# Shaping a minibinder around a loop proline in a DM13 domain

A proline, flanked by alanines in a surface loop, sits in the middle of this site on a DM13 domain-containing protein from Hyphomicrobiales. An 86-residue minibinder faces it with two helices. The complexes described here are computer models, and every binding outcome is a prediction drawn from them.

Target sequence: MDEEIVGRGSFVGASGHTMSGGFMIRQGSKEALLEVSSNFFFDGAPAPWWAFGRKDEFDRDTLFAKLEHETGAQRATIPASIRIADFDTVILWCRAADVLLGTGAIERV

Starting binder sequence: NESRMSEEEEEAYAREVYEEMAEWIERMRRRQRAAAAAGRRQQSGGGGLTEREIKAQVRSWLDAIENRINRSKYEYLRRRLLRLLQ

Predicted complex (target, then binder):
Amino acid sequence: MDEEIVGRGSFVGASGHTMSGGFMIRQGSKEALLEVSSNFFFDGAPAPWWAFGRKDEFDRDTLFAKLEHETGAQRATIPASIRIADFDTVILWCRAADVLLGTGAIERV
Amino acid sequence: NESRMSEEEEEAYAREVYEEMAEWIERMRRRQRAAAAAGRRQQSGGGGLTEREIKAQVRSWLDAIENRINRSKYEYLRRRLLRLLQ
Repeated sequence: MDEEIVGRGSFVGASGHTMSGGFMIRQGSKEALLEVSSNFFFDGAPAPWWAFGRKDEFDRDTLFAKLEHETGAQRATIPASIRIADFDTVILWCRAADVLLGTGAIERV
Repeated sequence: NESRMSEEEEEAYAREVYEEMAEWIERMRRRQRAAAAAGRRQQSGGGGLTEREIKAQVRSWLDAIENRINRSKYEYLRRRLLRLLQ
């Protein structure tokens, strides 16, 4: 038991990028986890960072972790300062080019 | 999006952009060299981008951040990156 799954979804690429695969969001007592599934694929960009937003609208104050791997299962800690309920989308953002790389609509559980 | 960066933040951002784009360029070139060593002349998907495509991509990314930092920092960053691209 422990943490509770609060959302899930699948990624799609933006701005000409290819991005695919699934994710889940697991809420702990303070922090949460973005759990990226083993089928994850991203075609690469300089400084790709996770964040949240509404649809395609990135919220810069929610940048929280650099993408660790372009493929495969991975996790990123979502700091408690981010109220996930305020957002409907996981964002991958290119900090080096200030461009949207991909989105994942959050299906609440 | 509007810029709220201080002078120090602009300097750090420009440094990060240079480092991240230079690393990306080198990674793409390693893919080109690996493909050439394996006897492949042109790539799509698996082998990566051609040099012309790498240059075009970096120029597109630079255009997108033109207004994120002051003009002199931007022109210096652009010149440094284009030097890497021949």

Initially, the binder's Met21, Trp24 and Trp61 surround that proline, the target's Pro46. Farther out, charged binder residues pair with the target's Lys66, Glu70, Arg95 and Asp98.

Every edit is made in the binder. Each candidate is compared with the parent sequence, the best design so far, and its edits are carried forward only if the modelled interface improves.

## The first helix and the proline loop

The first candidate, E16N+E20I, brings a large predicted loss. In the parent sequence, Glu16 forms a salt bridge with the target's Arg95, while Glu20 pairs with Lys66 and hydrogen-bonds to the Ala47 backbone. Neutral replacements cannot form salt bridges, a plausible cause, although the candidate has no reliable pose to inspect.

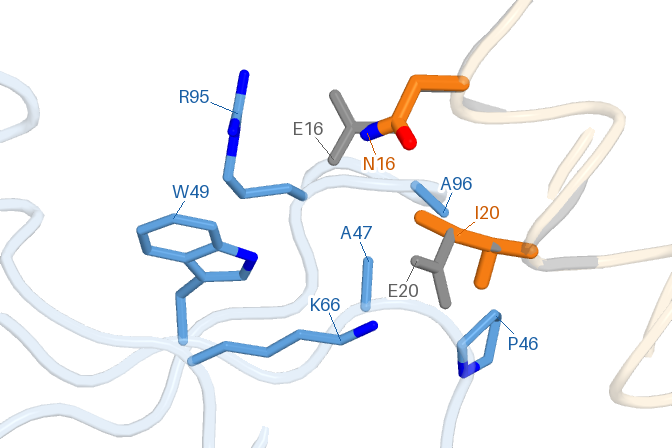
E16N and E20I laid onto the earlier pose near the target's Pro46, Lys66 and Arg95, with old side chains gray, new ones orange and target residues blue. Dashes in these pictures mark polar contacts in a single prediction; only those that persist from model to model count as bonds in the text.

With R4E+V17F+I65L, the modelled interface deteriorates. Arg4 has no steady contact, but Val17 rests on the target's Ala96, and Ile65 on Ala97 and Asp98. A phenyl ring or a differently branched chain may fit these alanines poorly, but the placement is uncertain and the edits cannot be separated.

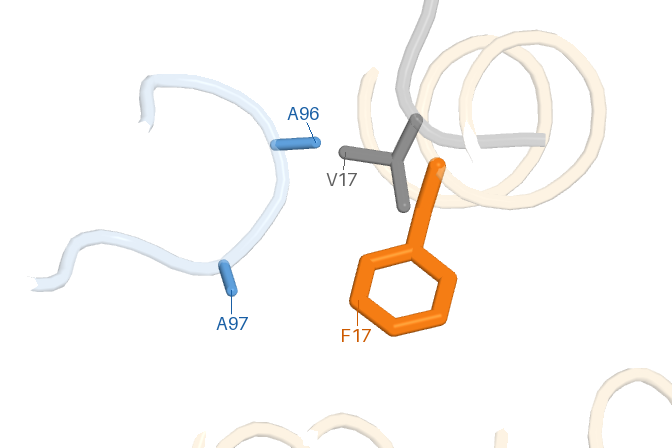
V17F beside the target's Ala96 and Ala97.

M21F+W24F+A36R makes the modelled interaction stronger and becomes the parent sequence. Phe21 keeps methionine's contacts with the target's Pro46 and Ala96, Phe24 adds Gly44 to tryptophan's Ala45 and Pro46, and Arg36 makes no steady contact. Flat rings suit proline and exposed backbone, though no single edit can be credited.

The binder also shifts. It loses its links to the target's Arg95 and the packing of Val17 on Ala96, while its Glu23, Leu49 and Trp61 reach Lys66, Asp43 and His17, respectively.

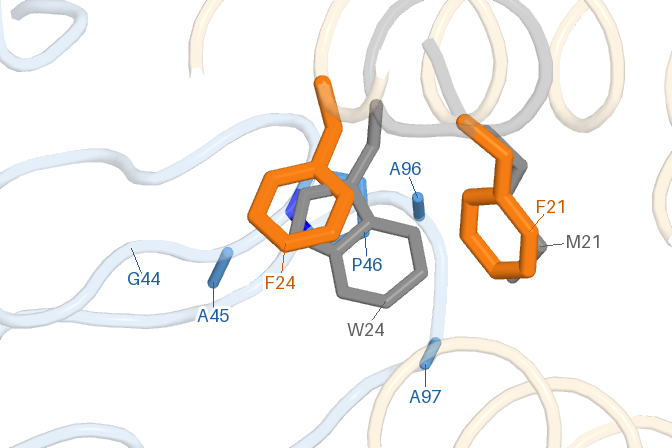
M21F and W24F at the target's Gly44, Ala45, Pro46 and Ala96.

## The charged rim and the center it surrounds

E23F+R68H makes the modelled interaction much weaker. Phe23 gives up the salt bridge with the target's Lys66 and gains no steady contact. Arg68 pairs with Asp98 and hydrogen-bonds to the Ala97 backbone, whereas the shorter, mostly neutral histidine manages only a hydrogen bond to Asp98. Losing charge pairs on both sides may explain the result.

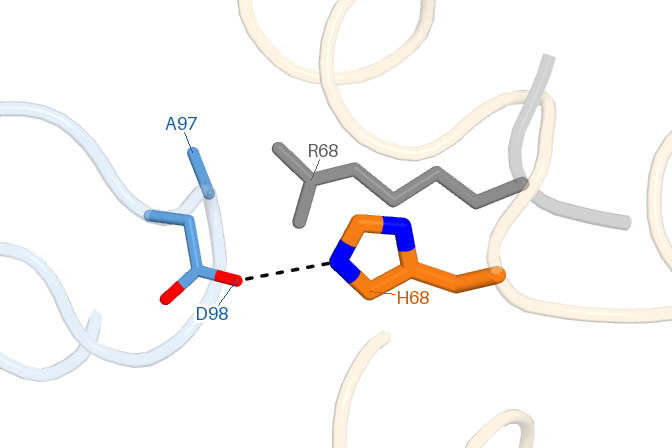
R68H next to the target's Ala97 and Asp98.

A large predicted loss follows R27M+R68M, which has no dependable pose. The two arginines form salt bridges with the target's Glu70 and Asp98. Methionine offers a long chain without the charge, suggesting that length alone is insufficient at one or both positions.

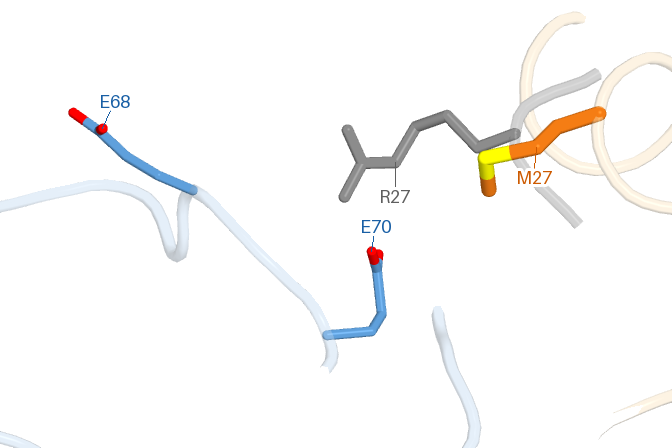
R27M near the target's Glu68 and Glu70.

Under F24I, the modelled interface deteriorates sharply. Phe24 lies across the target's Gly44, Ala45 and Pro46, whereas the isoleucine candidate cannot be placed with confidence. Both side chains are hydrophobic, so the ring's breadth and flatness probably matter.

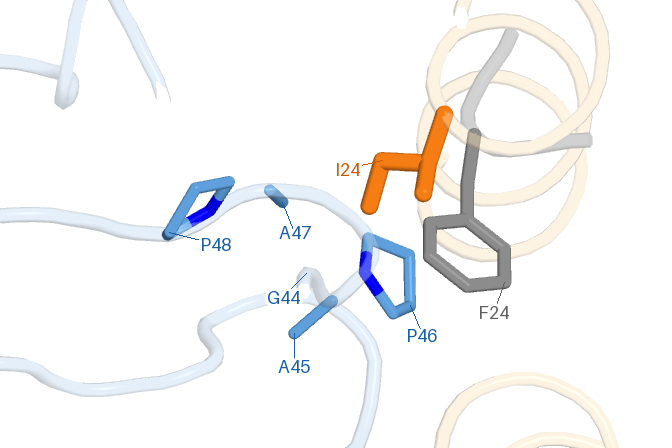
F24I laid onto the earlier pose beside the target's Gly44 to Pro48.

R27Y+L49K gives a large predicted loss. Tyrosine cannot reproduce the salt bridge from Arg27 to the target's Glu70, and lysine replaces a leucine that rests against Asp43. Lysine might seem a natural partner for aspartate, but no trustworthy pose emerges to show such a pair.

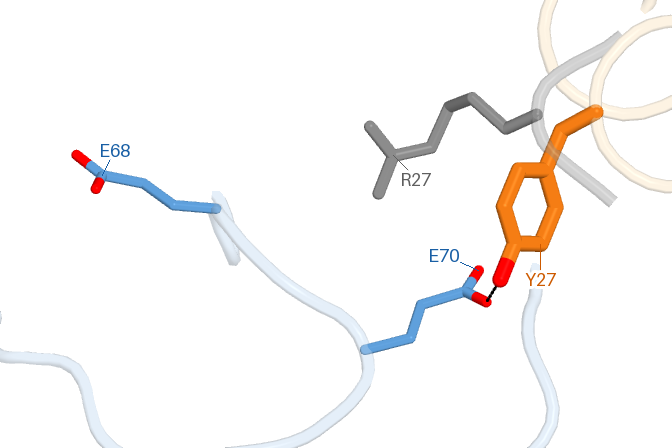
R27Y near the target's Glu68 and Glu70.

The modelled interaction gets weaker with L49R+Q57K+I65V. Arg49 does form a salt bridge and a backbone hydrogen bond with the target's Asp43. Lys57, like the glutamine before it, only grazes the His17 region, and Val65 stays on Ala97. Elsewhere, the binder's Arg68 loses its hydrogen bond to Ala97. A new charge pair evidently does not guarantee a predicted gain.

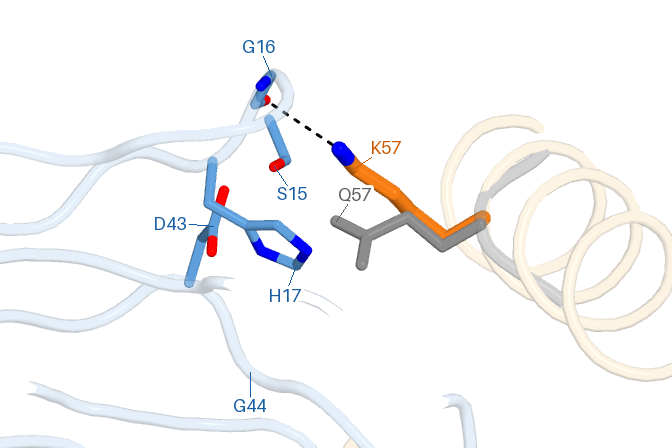
Q57K near the target's Gly16, His17 and Asp43.

E20S alone causes a large predicted loss. Glu20 packs against the target's Ala47 and pairs with Lys66, while serine merely brushes Pro46, Ala47 and Ala96. The binder's Trp61 also leaves His17. Position 20 appears to need both reach and negative charge, consistent with the earlier candidate containing E20I.

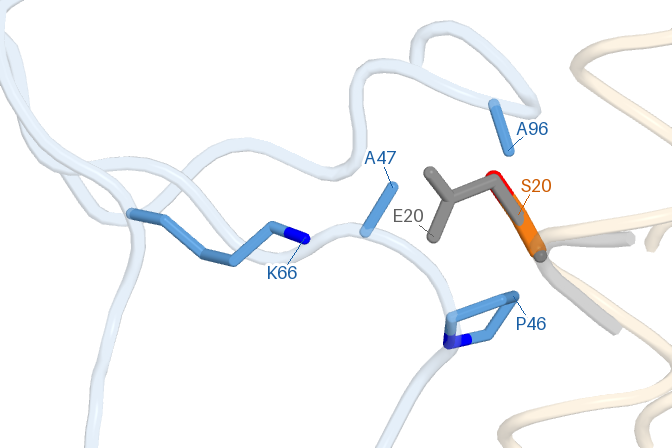
E20S among the target's Pro46, Ala47, Lys66 and Ala96.

For R31S+R68H, the modelled interface deteriorates. Arg31 hydrogen-bonds to the backbone of the target's Phe42 and Asp43 and lies against Glu70, whereas serine makes no steady contact. His68 hardly reaches Asp98. Either shortened side chain could be responsible.

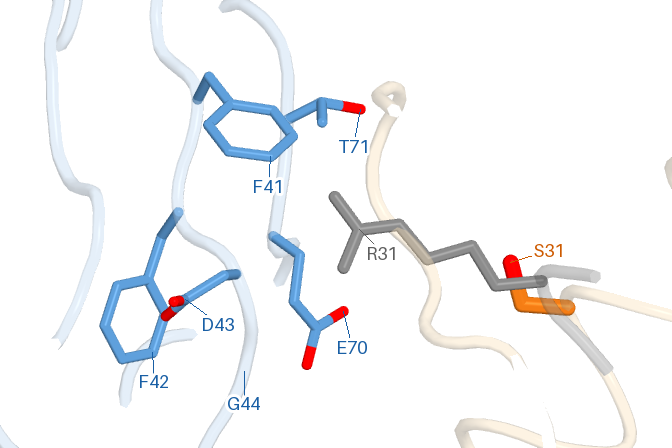
R31S facing the target's Phe42, Asp43 and Glu70.

F24N leaves the modelled interaction far weaker, with no reliable pose. Small, polar asparagine is unlikely to cover the target's Gly44 to Pro46 as the ring does. Together with F24I, this points to a need for an aromatic face.

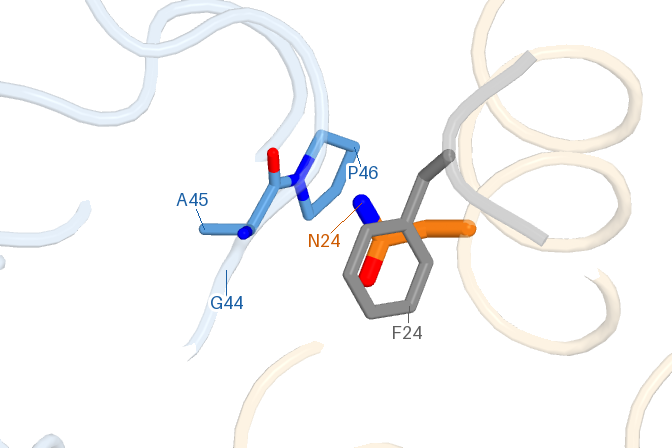
F24N beside the target's Gly44, Ala45 and Pro46.

E23Q+L49M produces a predicted loss. Gln23 lacks the charge to pair with the target's Lys66, and flexible Met49 only skims Asp43, where leucine packs. The hydrogen bond from the binder's Arg68 to Ala97 also disappears. Conservative edits can still remove contacts.

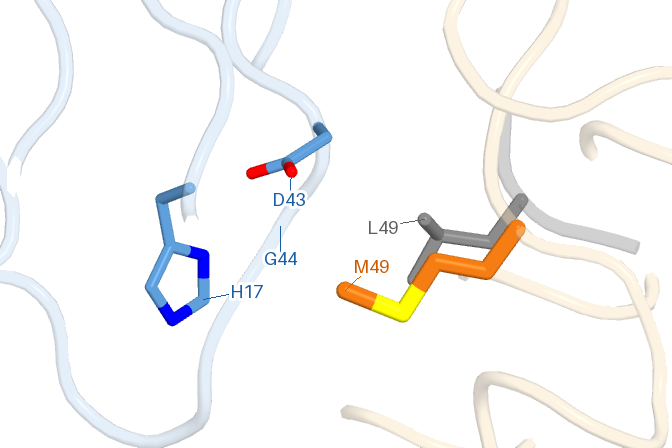
L49M near the target's His17, Asp43 and Gly44.

R31K leaves the modelled interface about as good as before, so arginine stays. Lysine trades the backbone hydrogen bonds to the target's Phe42 and Asp43 for a salt bridge with Glu70. Some contacts of the binder's Glu23, Leu49 and Arg68 also lapse, so those losses need not be costly in themselves. A long, positive side chain may be enough at position 31.

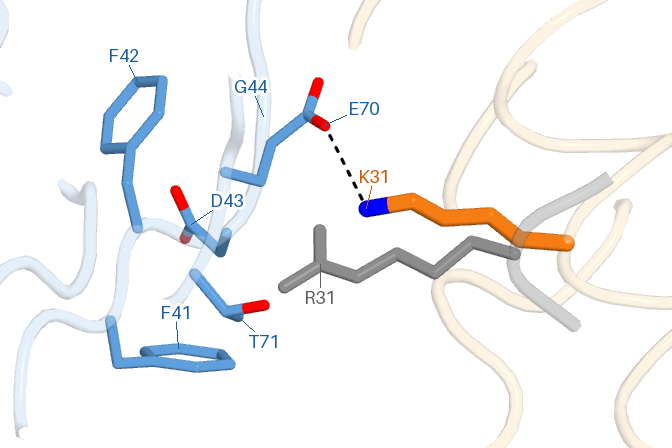
R31K facing the target's Phe42, Asp43 and Glu70.

## The second helix and the faces opposite it

With Q57L+W61L, the modelled interface improves, and both edits enter the parent sequence. Leu57 packs against the target's His17, which glutamine only grazes. Leu61 gives up tryptophan's contacts with His17 and Ala45, keeps Pro46 and Ala97, and adds Val99. The leucines seem to divide this surface between them, though neither is tested alone. The gain is predicted even though the binder's Glu23 loses its salt bridge.

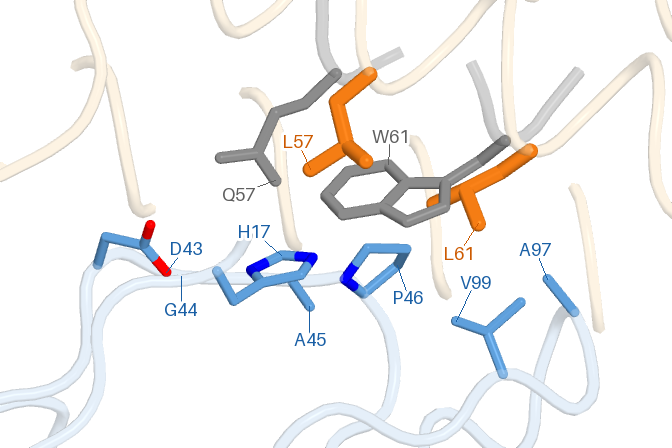
Q57L and W61L against the target's His17, Pro46, Ala97 and Val99.

E20I+F24I+R31H yields a large predicted loss and no credible pose. It removes a salt bridge to the target's Lys66, the ring over Pro46 and the arginine that bonds to the Phe42 backbone. F24I is damaging by itself, so little can be inferred about His31.

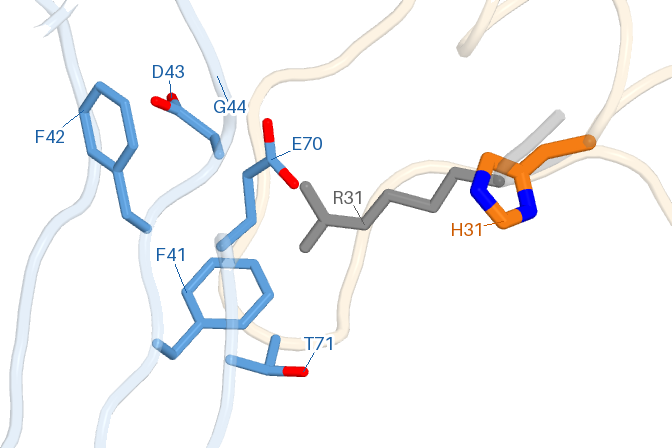
R31H laid onto the earlier pose near the target's Phe42, Asp43 and Glu70.

I65V makes no appreciable predicted difference and is not kept. Both branched side chains rest on the target's Ala97, so isoleucine's extra carbon appears dispensable. This suggests that the earlier loss with L49R+Q57K+I65V arises from the charged edits.

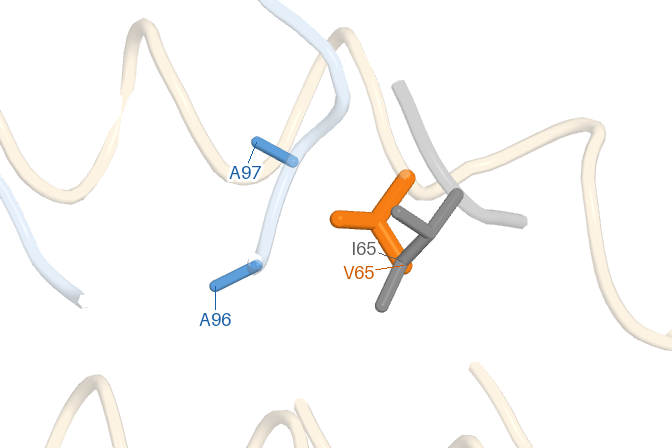
I65V beside the target's Ala96 and Ala97.

## The contacts at Glu70 and Ala96

M28Q delivers a predicted gain and joins the parent sequence. Methionine simply lies against the target's Glu70, whereas glutamine hydrogen-bonds to it. An amide of similar length is probably a better neighbor for a carboxylate. Meanwhile, the binder's Glu23 regains Lys66, and its Phe21 comes off Ala96.

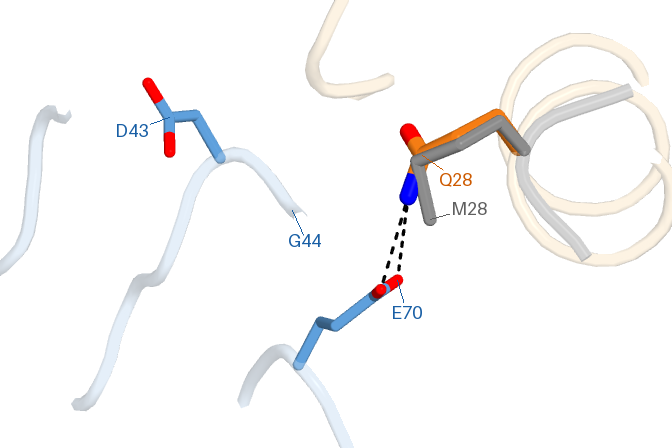
M28Q near the target's Asp43, Gly44 and Glu70.

After V17S, the modelled interaction is much weaker. Valine only brushes the target's Ala96, while serine hydrogen-bonds to its backbone, and the binder's Tyr13 and Arg68 add hydrogen bonds to Asp98. Across the site, however, the binder's Arg31 loses its backbone bonds to Phe42 and Asp43 and its packing on Glu70. Drawing one edge closer may loosen the other.

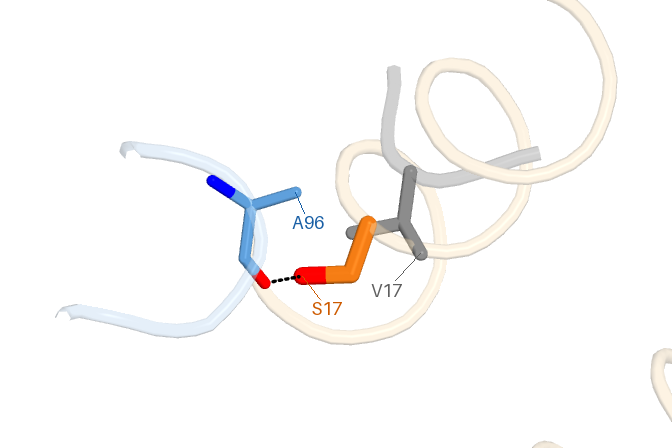
V17S beside the target's Ala96.

E10R+V17S+G46P also gives a large predicted loss. The binder's positions 10 and 46 make no steady contact before or after, and Ser17 again bonds to the target's Ala96. The binder's Tyr13, Gln28 and Arg31 lose hydrogen bonds to Ala96, Glu70 and Phe42, respectively. Given its effect alone, V17S could account for the result.

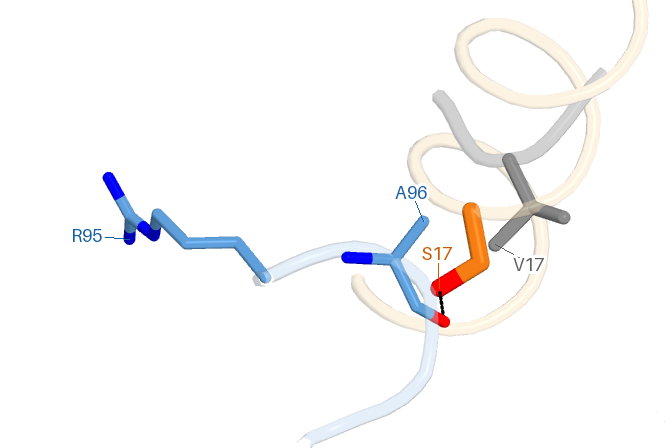
V17S near the target's Arg95 and Ala96.

## The assembled interface

The best design carries M21F+W24F+M28Q+A36R+Q57L+W61L. Its interface is modelled with confidence and represents a large predicted gain over the start.

Final binder sequence: NESRMSEEEEEAYAREVYEEFAEFIERQRRRQRAARAAGRRQQSGGGGLTEREIKALVRSLLDAIENRINRSKYEYLRRRLLRLLQ

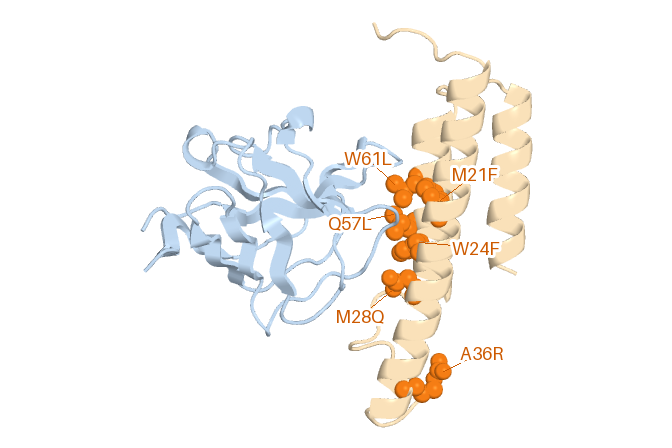
The final complex, with the target pale blue, the binder pale orange and side chains that differ from the start shown as orange spheres.

The predictions favor a nonpolar center over the target's Pro46. The binder's Phe24 covers Gly44 to Pro46, with Phe21 alongside. On the second helix, leucines at 57 and 61 span His17, Pro46, Ala97 and Val99, and either isoleucine or valine serves at 65.

Around that center, they favor long, complementary polar side chains. The binder's Glu20, with less certain help from Glu23, meets the target's Lys66. Arg27, Gln28 and arginine or lysine at 31 surround Glu70, and Arg68 pairs with Asp98. Evidence for Arg27 and Arg68 comes only from combined edits.

The predictions argue most directly against replacing the ring at binder position 24 with isoleucine or asparagine, shortening Glu20 to serine, and putting serine at 17. More tentatively, they discourage neutralizing the rim's charges or adding positive charge at 49 and 57. A new hydrogen bond or salt bridge is favored only when the rest of the modelled interface holds together around it.